Antibody Fv variants against the cereblon CULT domain

The target was the CULT domain of protein cereblon from Drosophila willistoni.

Target sequence: ESVFYCRYCNSSLAYCSDLFAMSKHGVQTQYCNSAGYIHETNTVYRVMTHAIGYSGEPTTEFSWFPGYQWHIILCKFCAQHVGWEFKAVQPNLTPKLFFGLAGSSVRIGK

Starting Fv, numbered sequentially along each chain: VH: QVQLVQSGAEVKKPGASVKVSCKAFGYTFTDYLIHWVRQAPGQGLEWVGWIHPENGPTRYAQKFQGRVTMTRDTSISTAYMELSRLRSDDTAVYYCARLDIEGNKWSMSWGQGTMVTVSS VL: DIQMTQSPSSVSASVGDRVTIACQASQYVGFFLNWYQQRPGKAPQLLIYKATSLASGVPSRFSGSGSGTDFTLTINSLQPEDFATYYCQQNYGGIWTFGGGTKLEIK

Backbone model:
Amino acid sequence: ESVFYCRYCNSSLAYCSDLFAMSKHGVQTQYCNSAGYIHETNTVYRVMTHAIGYSGEPTTEFSWFPGYQWHIILCKFCAQHVGWEFKAVQPNLTPKLFFGLAGSSVRIGK
Amino acid sequence: QVQLVQSGAEVKKPGASVKVSCKAFGYTFTDYLIHWVRQAPGQGLEWVGWIHPENGPTRYAQKFQGRVTMTRDTSISTAYMELSRLRSDDTAVYYCARLDIEGNKWSMSWGQGTMVTVSS
Amino acid sequence: DIQMTQSPSSVSASVGDRVTIACQASQYVGFFLNWYQQRPGKAPQLLIYKATSLASGVPSRFSGSGSGTDFTLTINSLQPEDFATYYCQQNYGGIWTFGGGTKLEIK
């Protein structure tokens, strides 16, 4: 199973099987293979929570996904910026919680 | 509660190797990098590198590449730093350290330091 | 590796003085700049992280500023316990580099 790793310290951050498309509002679902094809922002349903820390406060300002607050996430091991947590603040949005992994901060491997 | 306990002082001759241990208590050992930092007497702090204890990757400062090896034993929550081909300017206190990002707050834990003396 | 230049290397000051210490990175480190205080014979202690955030238990007379490549530690109204050596340290890109240190001595 392919994994998103922190490019800086090689910590496991998320499984590629958790990728999904935030279709009309965000980056397309990516094809994960051994060749390592990654889009700019990778949206996943969940992360490995022991590998994630937070920075700053959550906010809805300038959110890429209307109706979602965003919160900066860091790799808990090396403290580097790896993406954002998105949480719905409006009813009837799906999913209620997801994460965006910055393509420049991650790599795919086995 | 978090504690890093290091092995005792070492006296070595030039050309030898030294292996310093750092045993972790009070947290899940595989959830944090272990950094190694040294300080020669009267001198500043110098980063040696880190080890990722869960899967074993390492990163070393360029100055130490080729002379340092970091390992760990997860069954006893212990990290090791081995420095080879010792010379007198390797005389220093060697610290292990753990950075913790607890939510939005950071904290550091340090070992007590291990004095390594390299003399003829 | 990223080089950190810290100035001055030492400073003499009196209780109650304001002291500033500068730290410059050889390349962009963003906000990934931390400050440590070290008393003689002791391990360093984290003072400021992410350029401006005070570590737990650090008095408000300490402040950090800057981003990118240029950073400053300011100590307002020096106290006797503040006479120590201060180090900046970058942690950008998964590696650490320390500045050369600034020894703060009583005048």

All structures and binding effects described here were computed, and none was tested by experiment.

1. For binding to the target, heavy I101Y + light K50L + light G93Y was predicted to be strongly detrimental. In the starting design, heavy Ile101 lay against target Leu74, Lys76 and Ala79, light Lys50 hydrogen-bonded to target Ser55, and the light Gly93 backbone bonded to target Gln80. The candidate could not be placed reliably, so crowding by the tyrosines was only a possible explanation.

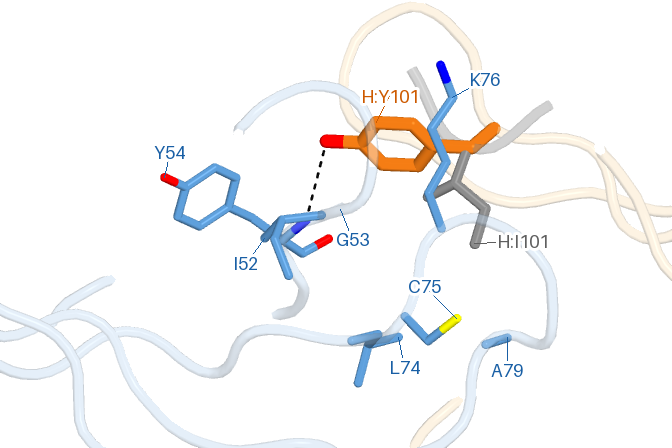
Heavy I101Y is shown with the old side chain in gray, the new one in orange and target residues, including Leu74, Lys76 and Ala79, in blue. Here and below, any dashes link polar atoms that lie close in one sampled model; some don't hold up in repeat predictions, and the text doesn't count them.

2. Predicted binding with heavy H52N + light G93N worsened. Heavy His52 had rested against target Ser11 and Phe77 and hydrogen-bonded to the serine. Asparagine kept the phenylalanine contact but bonded to the target Cys9 backbone instead. Light Asn93 lacked the glycine's backbone bond to target Gln80. Either loss could have outweighed the contacts gained elsewhere.

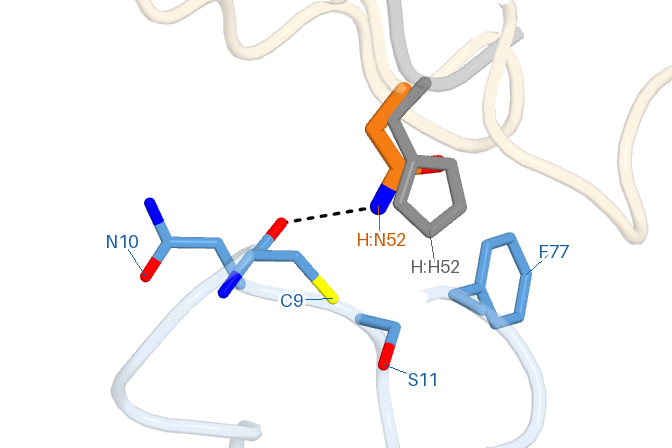
Heavy H52N is shown beside target Cys9, Asn10, Ser11 and Phe77.

3. Per the model, heavy D31E + heavy Y32H + light G94A probably boosted affinity for the target. The longer heavy Glu31 reached target His50, which aspartate had only grazed, and the added methyl of light Ala94 settled against target Tyr8 and Cys78. Heavy His32 gave up most of the tyrosine's contact with target Lys76. Closer packing plausibly helped, although no mutation was isolated. This candidate became the parent sequence.

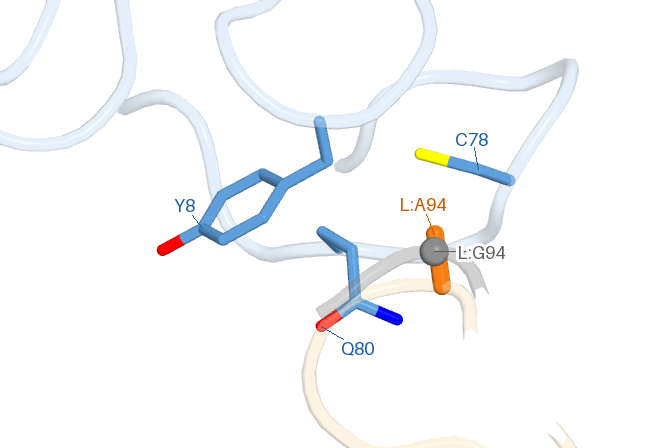
Light G94A is shown with target Tyr8, Cys78 and Gln80.

4. Heavy P57T + heavy I101D + light K50L was detrimental to modelled binding. Heavy Thr57 gained a hydrogen bond to target Asn10, while light Leu50 replaced the lysine's bond to target Ser55 with packing. Heavy Asp101 lost contact with target Ala79, and the neighbouring salt bridge from heavy Glu102 to target Lys76 disappeared. A short, charged side chain may have been poorly suited to the nonpolar surface that isoleucine had covered.

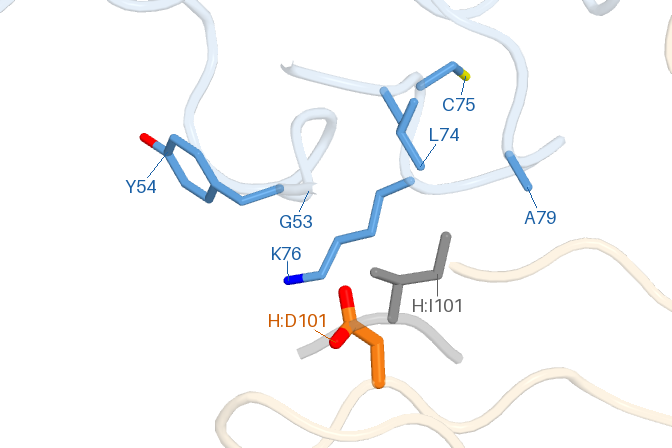
Heavy I101D is shown near target Leu74, Lys76 and Ala79.

5. Computed binding with heavy N104R + light F32L held about level, and the parent sequence was kept. Heavy Asn104 had touched target Tyr54 and hydrogen-bonded to target Glu57, whereas arginine found no lasting partner. Light residue 32 only skimmed the target in either form. New contacts, including a salt bridge from heavy Glu31 to target Lys76, may have offset the losses.

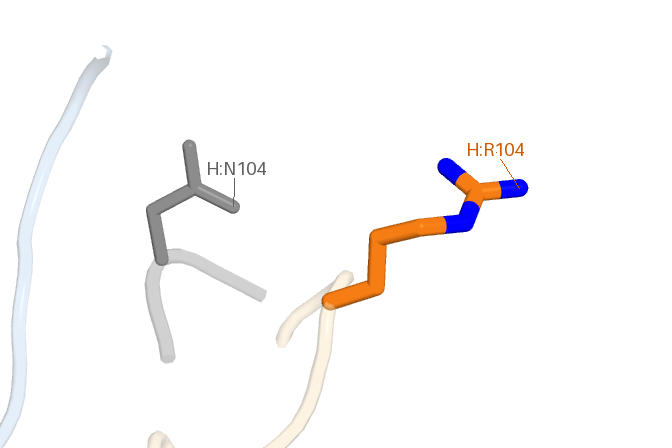
Heavy N104R is shown with the old binder laid onto the new pose and no target residue near enough to draw.

6. Per the model, heavy R59D + heavy E102W probably lowered affinity. Heavy Asp59 lost the arginine's faint contact with target Tyr8. Heavy Trp102 lay against target His50 and Lys76, but a neutral ring could not reproduce the glutamate's charge pairing with that lysine. The hydrogen bond between the heavy Gly103 and target Tyr54 backbones also vanished, suggesting a disturbed CDR-H3 loop.

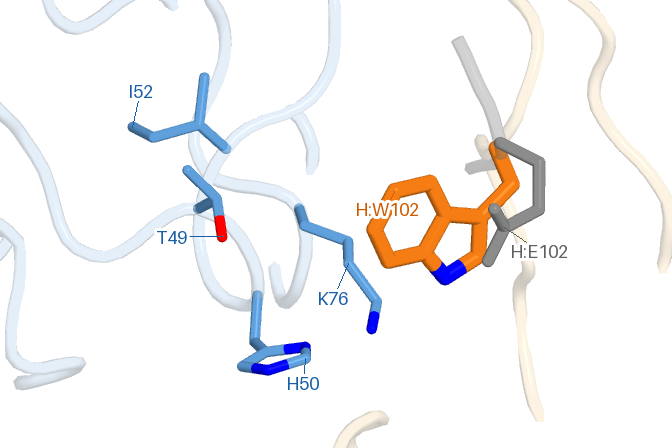
Heavy E102W is shown with target Thr49, His50, Ile52 and Lys76.

7. For binding, heavy H52R + light F32M was predicted to be detrimental. Heavy Arg52 bonded to the target Asn10 backbone but lost the histidine's hydrogen bond to target Ser11 and its packing against target Cys9 and Phe77. Light Met32 stayed as peripheral as the phenylalanine. The likelier cause was therefore the exchange of a compact ring for a long, flexible, charged chain.

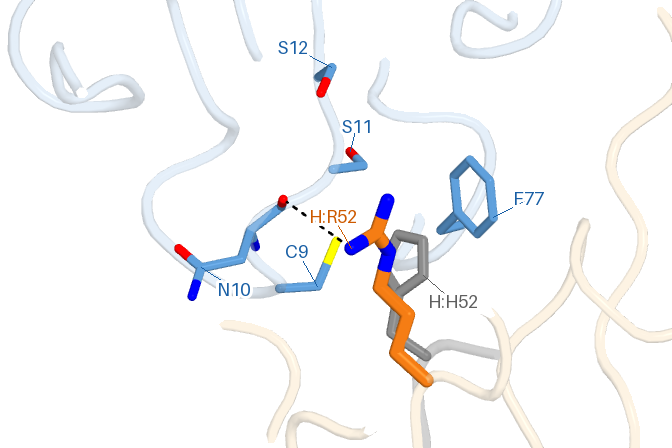
Heavy H52R is shown beside target Cys9, Asn10, Ser11 and Phe77.

8. Modelled binding with heavy P57D + light G93N improved. Heavy Asp57 formed a hydrogen bond to target Asn10, which a proline side chain cannot do, and nearby heavy Arg59 gained one to the target Tyr8 backbone. Light Asn93 leaned on that tyrosine and, unlike in candidate 2, kept the backbone bond to target Gln80. The same mutation thus made different contacts in a different setting. Both mutations entered the parent sequence, their separate contributions unknown.

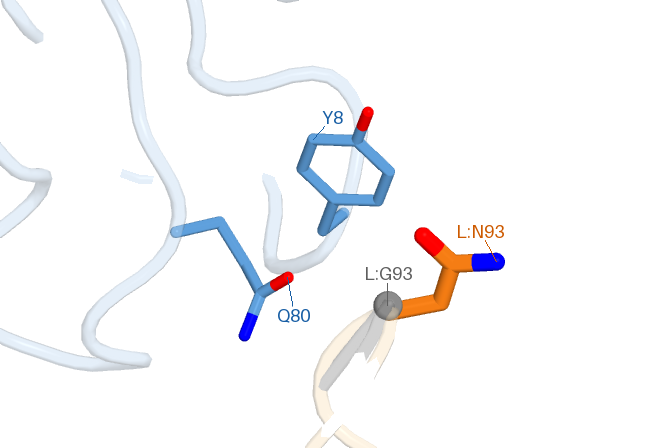
Light G93N is shown with target Tyr8 and Gln80.

9. Per the model, heavy N104T + light F32L probably raised affinity slightly. Heavy Thr104 sat against target Tyr54 and Ser55, giving up the asparagine's hydrogen bonds to target Gly56 and Glu57. Light Leu32 only brushed target Gln80, where phenylalanine had packed in this parent sequence. The contacts did not clearly explain the small gain, though exposed hydrogen bonds often contribute little because water competes for them. Both mutations were carried forward.

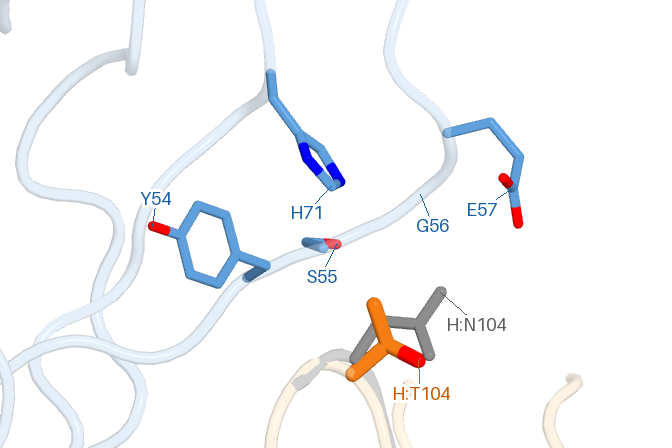
Heavy N104T is shown near target Tyr54, Ser55, Gly56 and Glu57.

10. Heavy E31S + heavy I101Q was strongly detrimental to predicted binding. The short heavy Ser31 lost most of its contact with target His50. Heavy Gln101 still met target Lys76 and Ala79 and even bonded to the lysine's backbone, but heavy Gly103 and Thr104 both let go of target Tyr54. Accommodating a polar amide may have shifted the loop at a cost that the new bond could not repay.

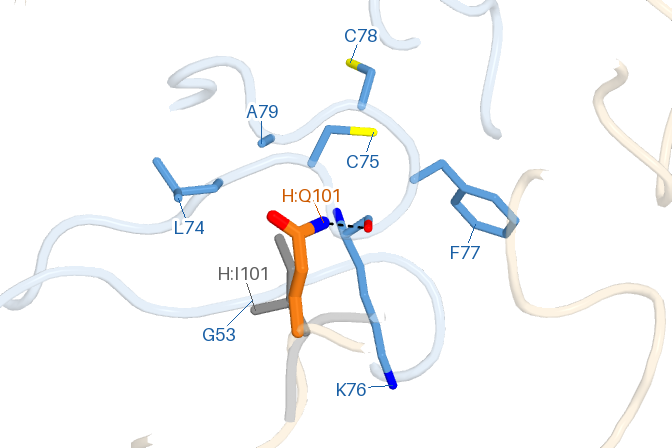
Heavy I101Q is shown with target Leu74, Lys76, Phe77 and Ala79.

11. Computed binding with heavy E31D + heavy I101V worsened. Each side chain became one carbon smaller. Heavy Asp31 traded packing against target His50 for a salt bridge to target Lys76, and heavy Val101 no longer reached target Ala79. The CDR-H3 contacts with target Tyr54 were again lost. Since the chemistry was conserved, reach seemed to matter at one or both positions.

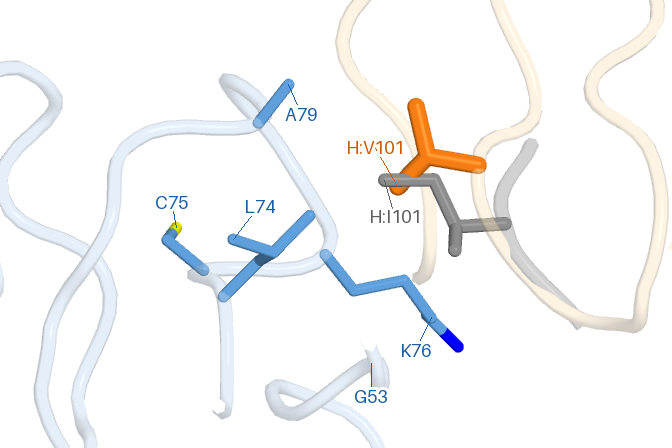
Heavy I101V is shown beside target Leu74, Lys76 and Ala79.

12. Per the model, heavy D57N + light N93G probably did not alter affinity, and the parent sequence stayed. Heavy Asn57 lost the hydrogen bond to target Asn10, while light Gly93 lost contact with target Tyr8 but retained its backbone bond to target Gln80. Contacts acquired in candidate 8 thus disappeared without evident cost, so they alone did not explain that earlier gain.

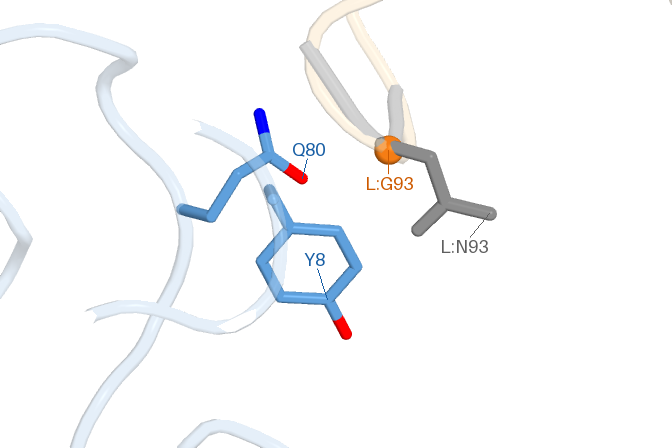
Light N93G is shown next to target Tyr8 and Gln80.

13. For binding, heavy W50I + heavy R59W was expected to be highly detrimental. Heavy Trp50 had covered target Cys9, whereas the smaller isoleucine made no persistent contact. Heavy Trp59 reached that cysteine but lacked the arginine's bond to the target Tyr8 backbone, and heavy Asn55 lost its bond to the target Asn10 backbone. An aromatic ring supplied from another position apparently could not replace the original CDR-H2 arrangement.

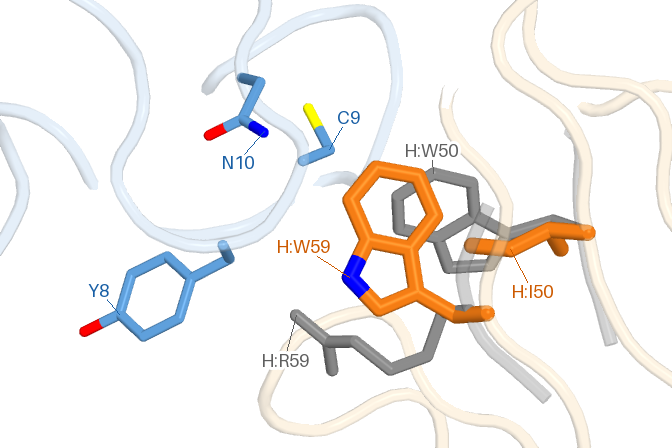
Heavy W50I + heavy R59W is shown with target Tyr8, Cys9 and Asn10.

14. Predicted binding with heavy E102W + heavy W106L weakened. Heavy Trp102 forfeited the salt bridge to target Lys76 and this time found no stable contact. Heavy Leu106 scarcely reached target Ala79, against which the broad tryptophan ring had rested. Heavy Ile101 picked up contacts, but these seemingly did not compensate for the lost charge pair, the lost packing or both.

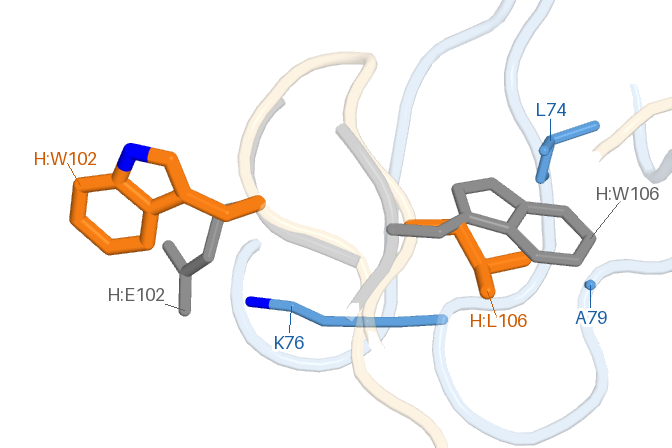
Heavy E102W + heavy W106L is shown with target Leu74, Lys76 and Ala79.

15. Per the model, heavy I101M + light K50N + light Y92V probably reduced affinity. Heavy Met101 still touched target Lys76 and Ala79, yet its loop lost the salt bridge to that lysine and the contacts with target Tyr54. Flexible methionine may have supported the loop less well than branched isoleucine. Light Asn50 also dropped the hydrogen bond to target Ser55, while light residue 92 remained marginal.

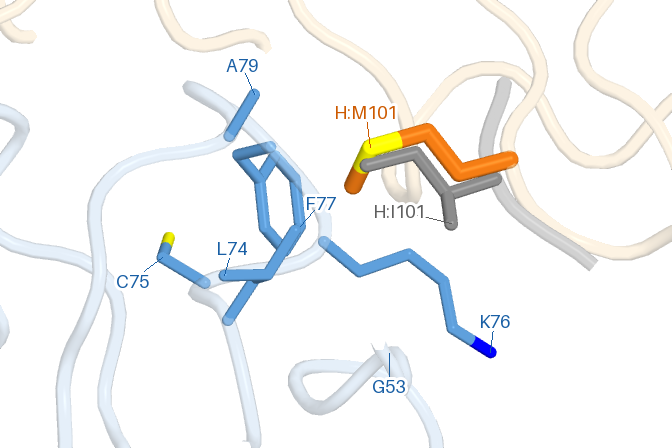
Heavy I101M is shown near target Leu74, Lys76, Phe77 and Ala79.

16. Heavy T104S + light N93L was neutral for modelled binding and was not carried forward. Heavy Ser104 kept contact with target Tyr54, though not Ser55. Light Leu93 matched the asparagine's packing against target Tyr8 and its backbone bond to target Gln80, suggesting that the amide was dispensable. The heavy Glu102 salt bridge also disappeared, so its loss did not always bring a penalty.

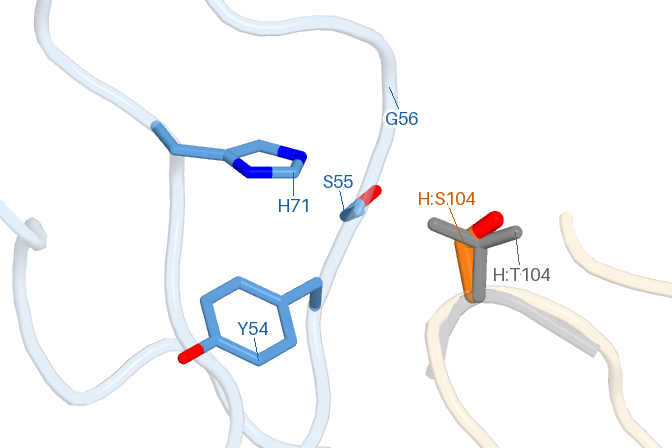
Heavy T104S is shown with target Tyr54, Ser55, Gly56 and His71.

17. Computed binding with heavy I101Y + heavy W106V worsened sharply. Heavy Tyr101 retained packing against target Lys76 and Ala79 and added a bond to the alanine's backbone, but heavy Val106 lost the tryptophan's contact there. The loop's salt bridge and its hold on target Tyr54 went too. Enlarging one side chain while shrinking the other probably spoiled the fit of CDR-H3.

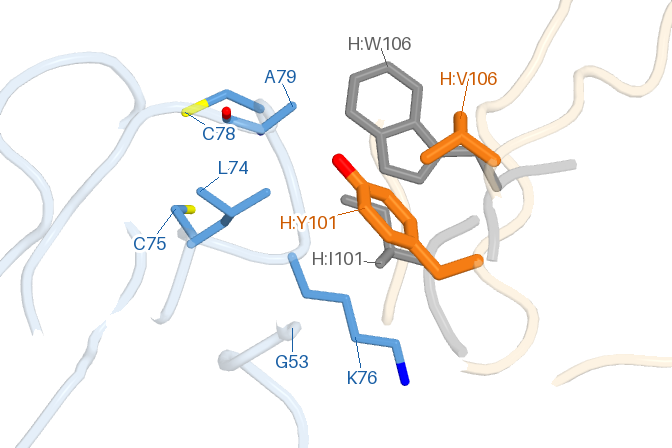
Heavy I101Y + heavy W106V is shown beside target Leu74, Lys76, Cys78 and Ala79.

18. Per the model, heavy H52Q + light A94Q probably lowered affinity greatly. In the parent sequence, heavy His52 had engaged target Ser11 and Phe77, and light Ala94 had fitted against target Tyr8 and Cys78. No trustworthy structure emerged for the candidate, so loss of the ring and crowding at the alanine site both remained conjectures.

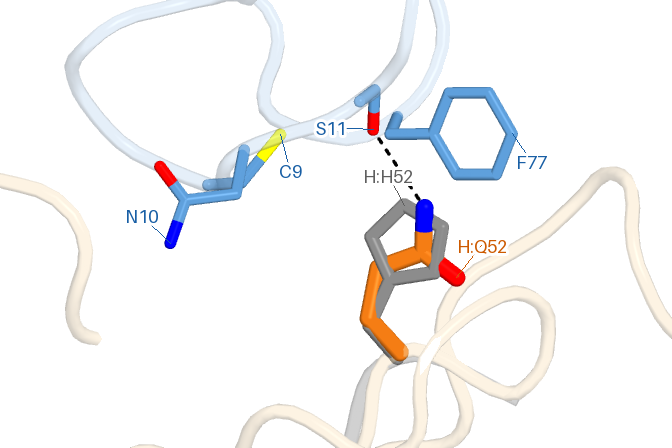
Heavy H52Q is shown with target Cys9, Asn10, Ser11 and Phe77.

Candidate 9 was the best overall, with predicted binding far better than that of the starting design. It carried heavy D31E + Y32H + P57D + N104T and light F32L + G93N + G94A, and its interface was modelled with confidence.

Final sequence: VH: QVQLVQSGAEVKKPGASVKVSCKAFGYTFTEHLIHWVRQAPGQGLEWVGWIHPENGDTRYAQKFQGRVTMTRDTSISTAYMELSRLRSDDTAVYYCARLDIEGTKWSMSWGQGTMVTVSS VL: DIQMTQSPSSVSASVGDRVTIACQASQYVGFLLNWYQQRPGKAPQLLIYKATSLASGVPSRFSGSGSGTDFTLTINSLQPEDFATYYCQQNYNAIWTFGGGTKLEIK

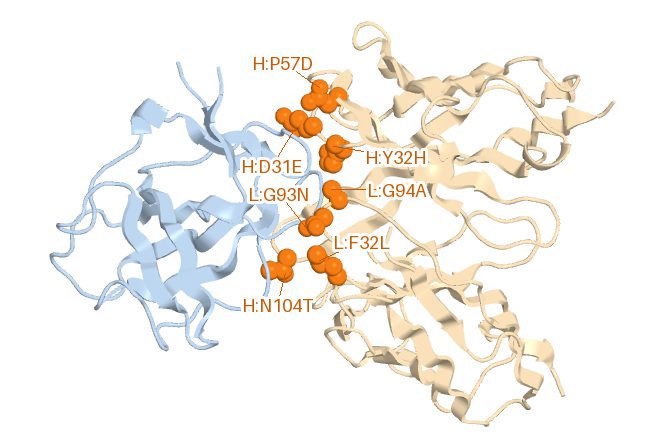
The whole final complex is shown with the target in pale blue, the binder in pale orange and the side chains that differ from the start as orange spheres.

Because mutations always came in groups, the preferences of single positions were inferences. The predictions favored a nonpolar centre over target Lys76 to Ala79, formed by heavy Leu33, Ile101 and Trp106. Every candidate replacing heavy Ile101 fared worse, whether the substitute was smaller, aromatic, flexible, polar or charged, as did those shrinking heavy Trp106. Many also lost the backbone bond from heavy Gly103 to target Tyr54. Around target Tyr8 to Ser11, the predictions favored the large ring of heavy Trp50, the compact, hydrogen-bonding ring of heavy His52 and the long donor side chain of heavy Arg59.

Around these patches, they favored glutamate at heavy 31 to reach target His50, glutamate at heavy 102 facing target Lys76, lysine at light 50 to bond with target Ser55, and a small alanine at light 94 against target Tyr8 and Cys78. The backbones of light Asn91 and Asn93 held target Gln80. There was more freedom at light 93 (glycine, asparagine or leucine), heavy 57 (aspartate or asparagine) and heavy 104 (threonine or serine). The changes to avoid, by these predictions, were replacing heavy His52 or Ile101, shrinking the interface tryptophans, putting tryptophan in place of charged residues, and gaining a hydrogen bond at the expense of the surrounding fit.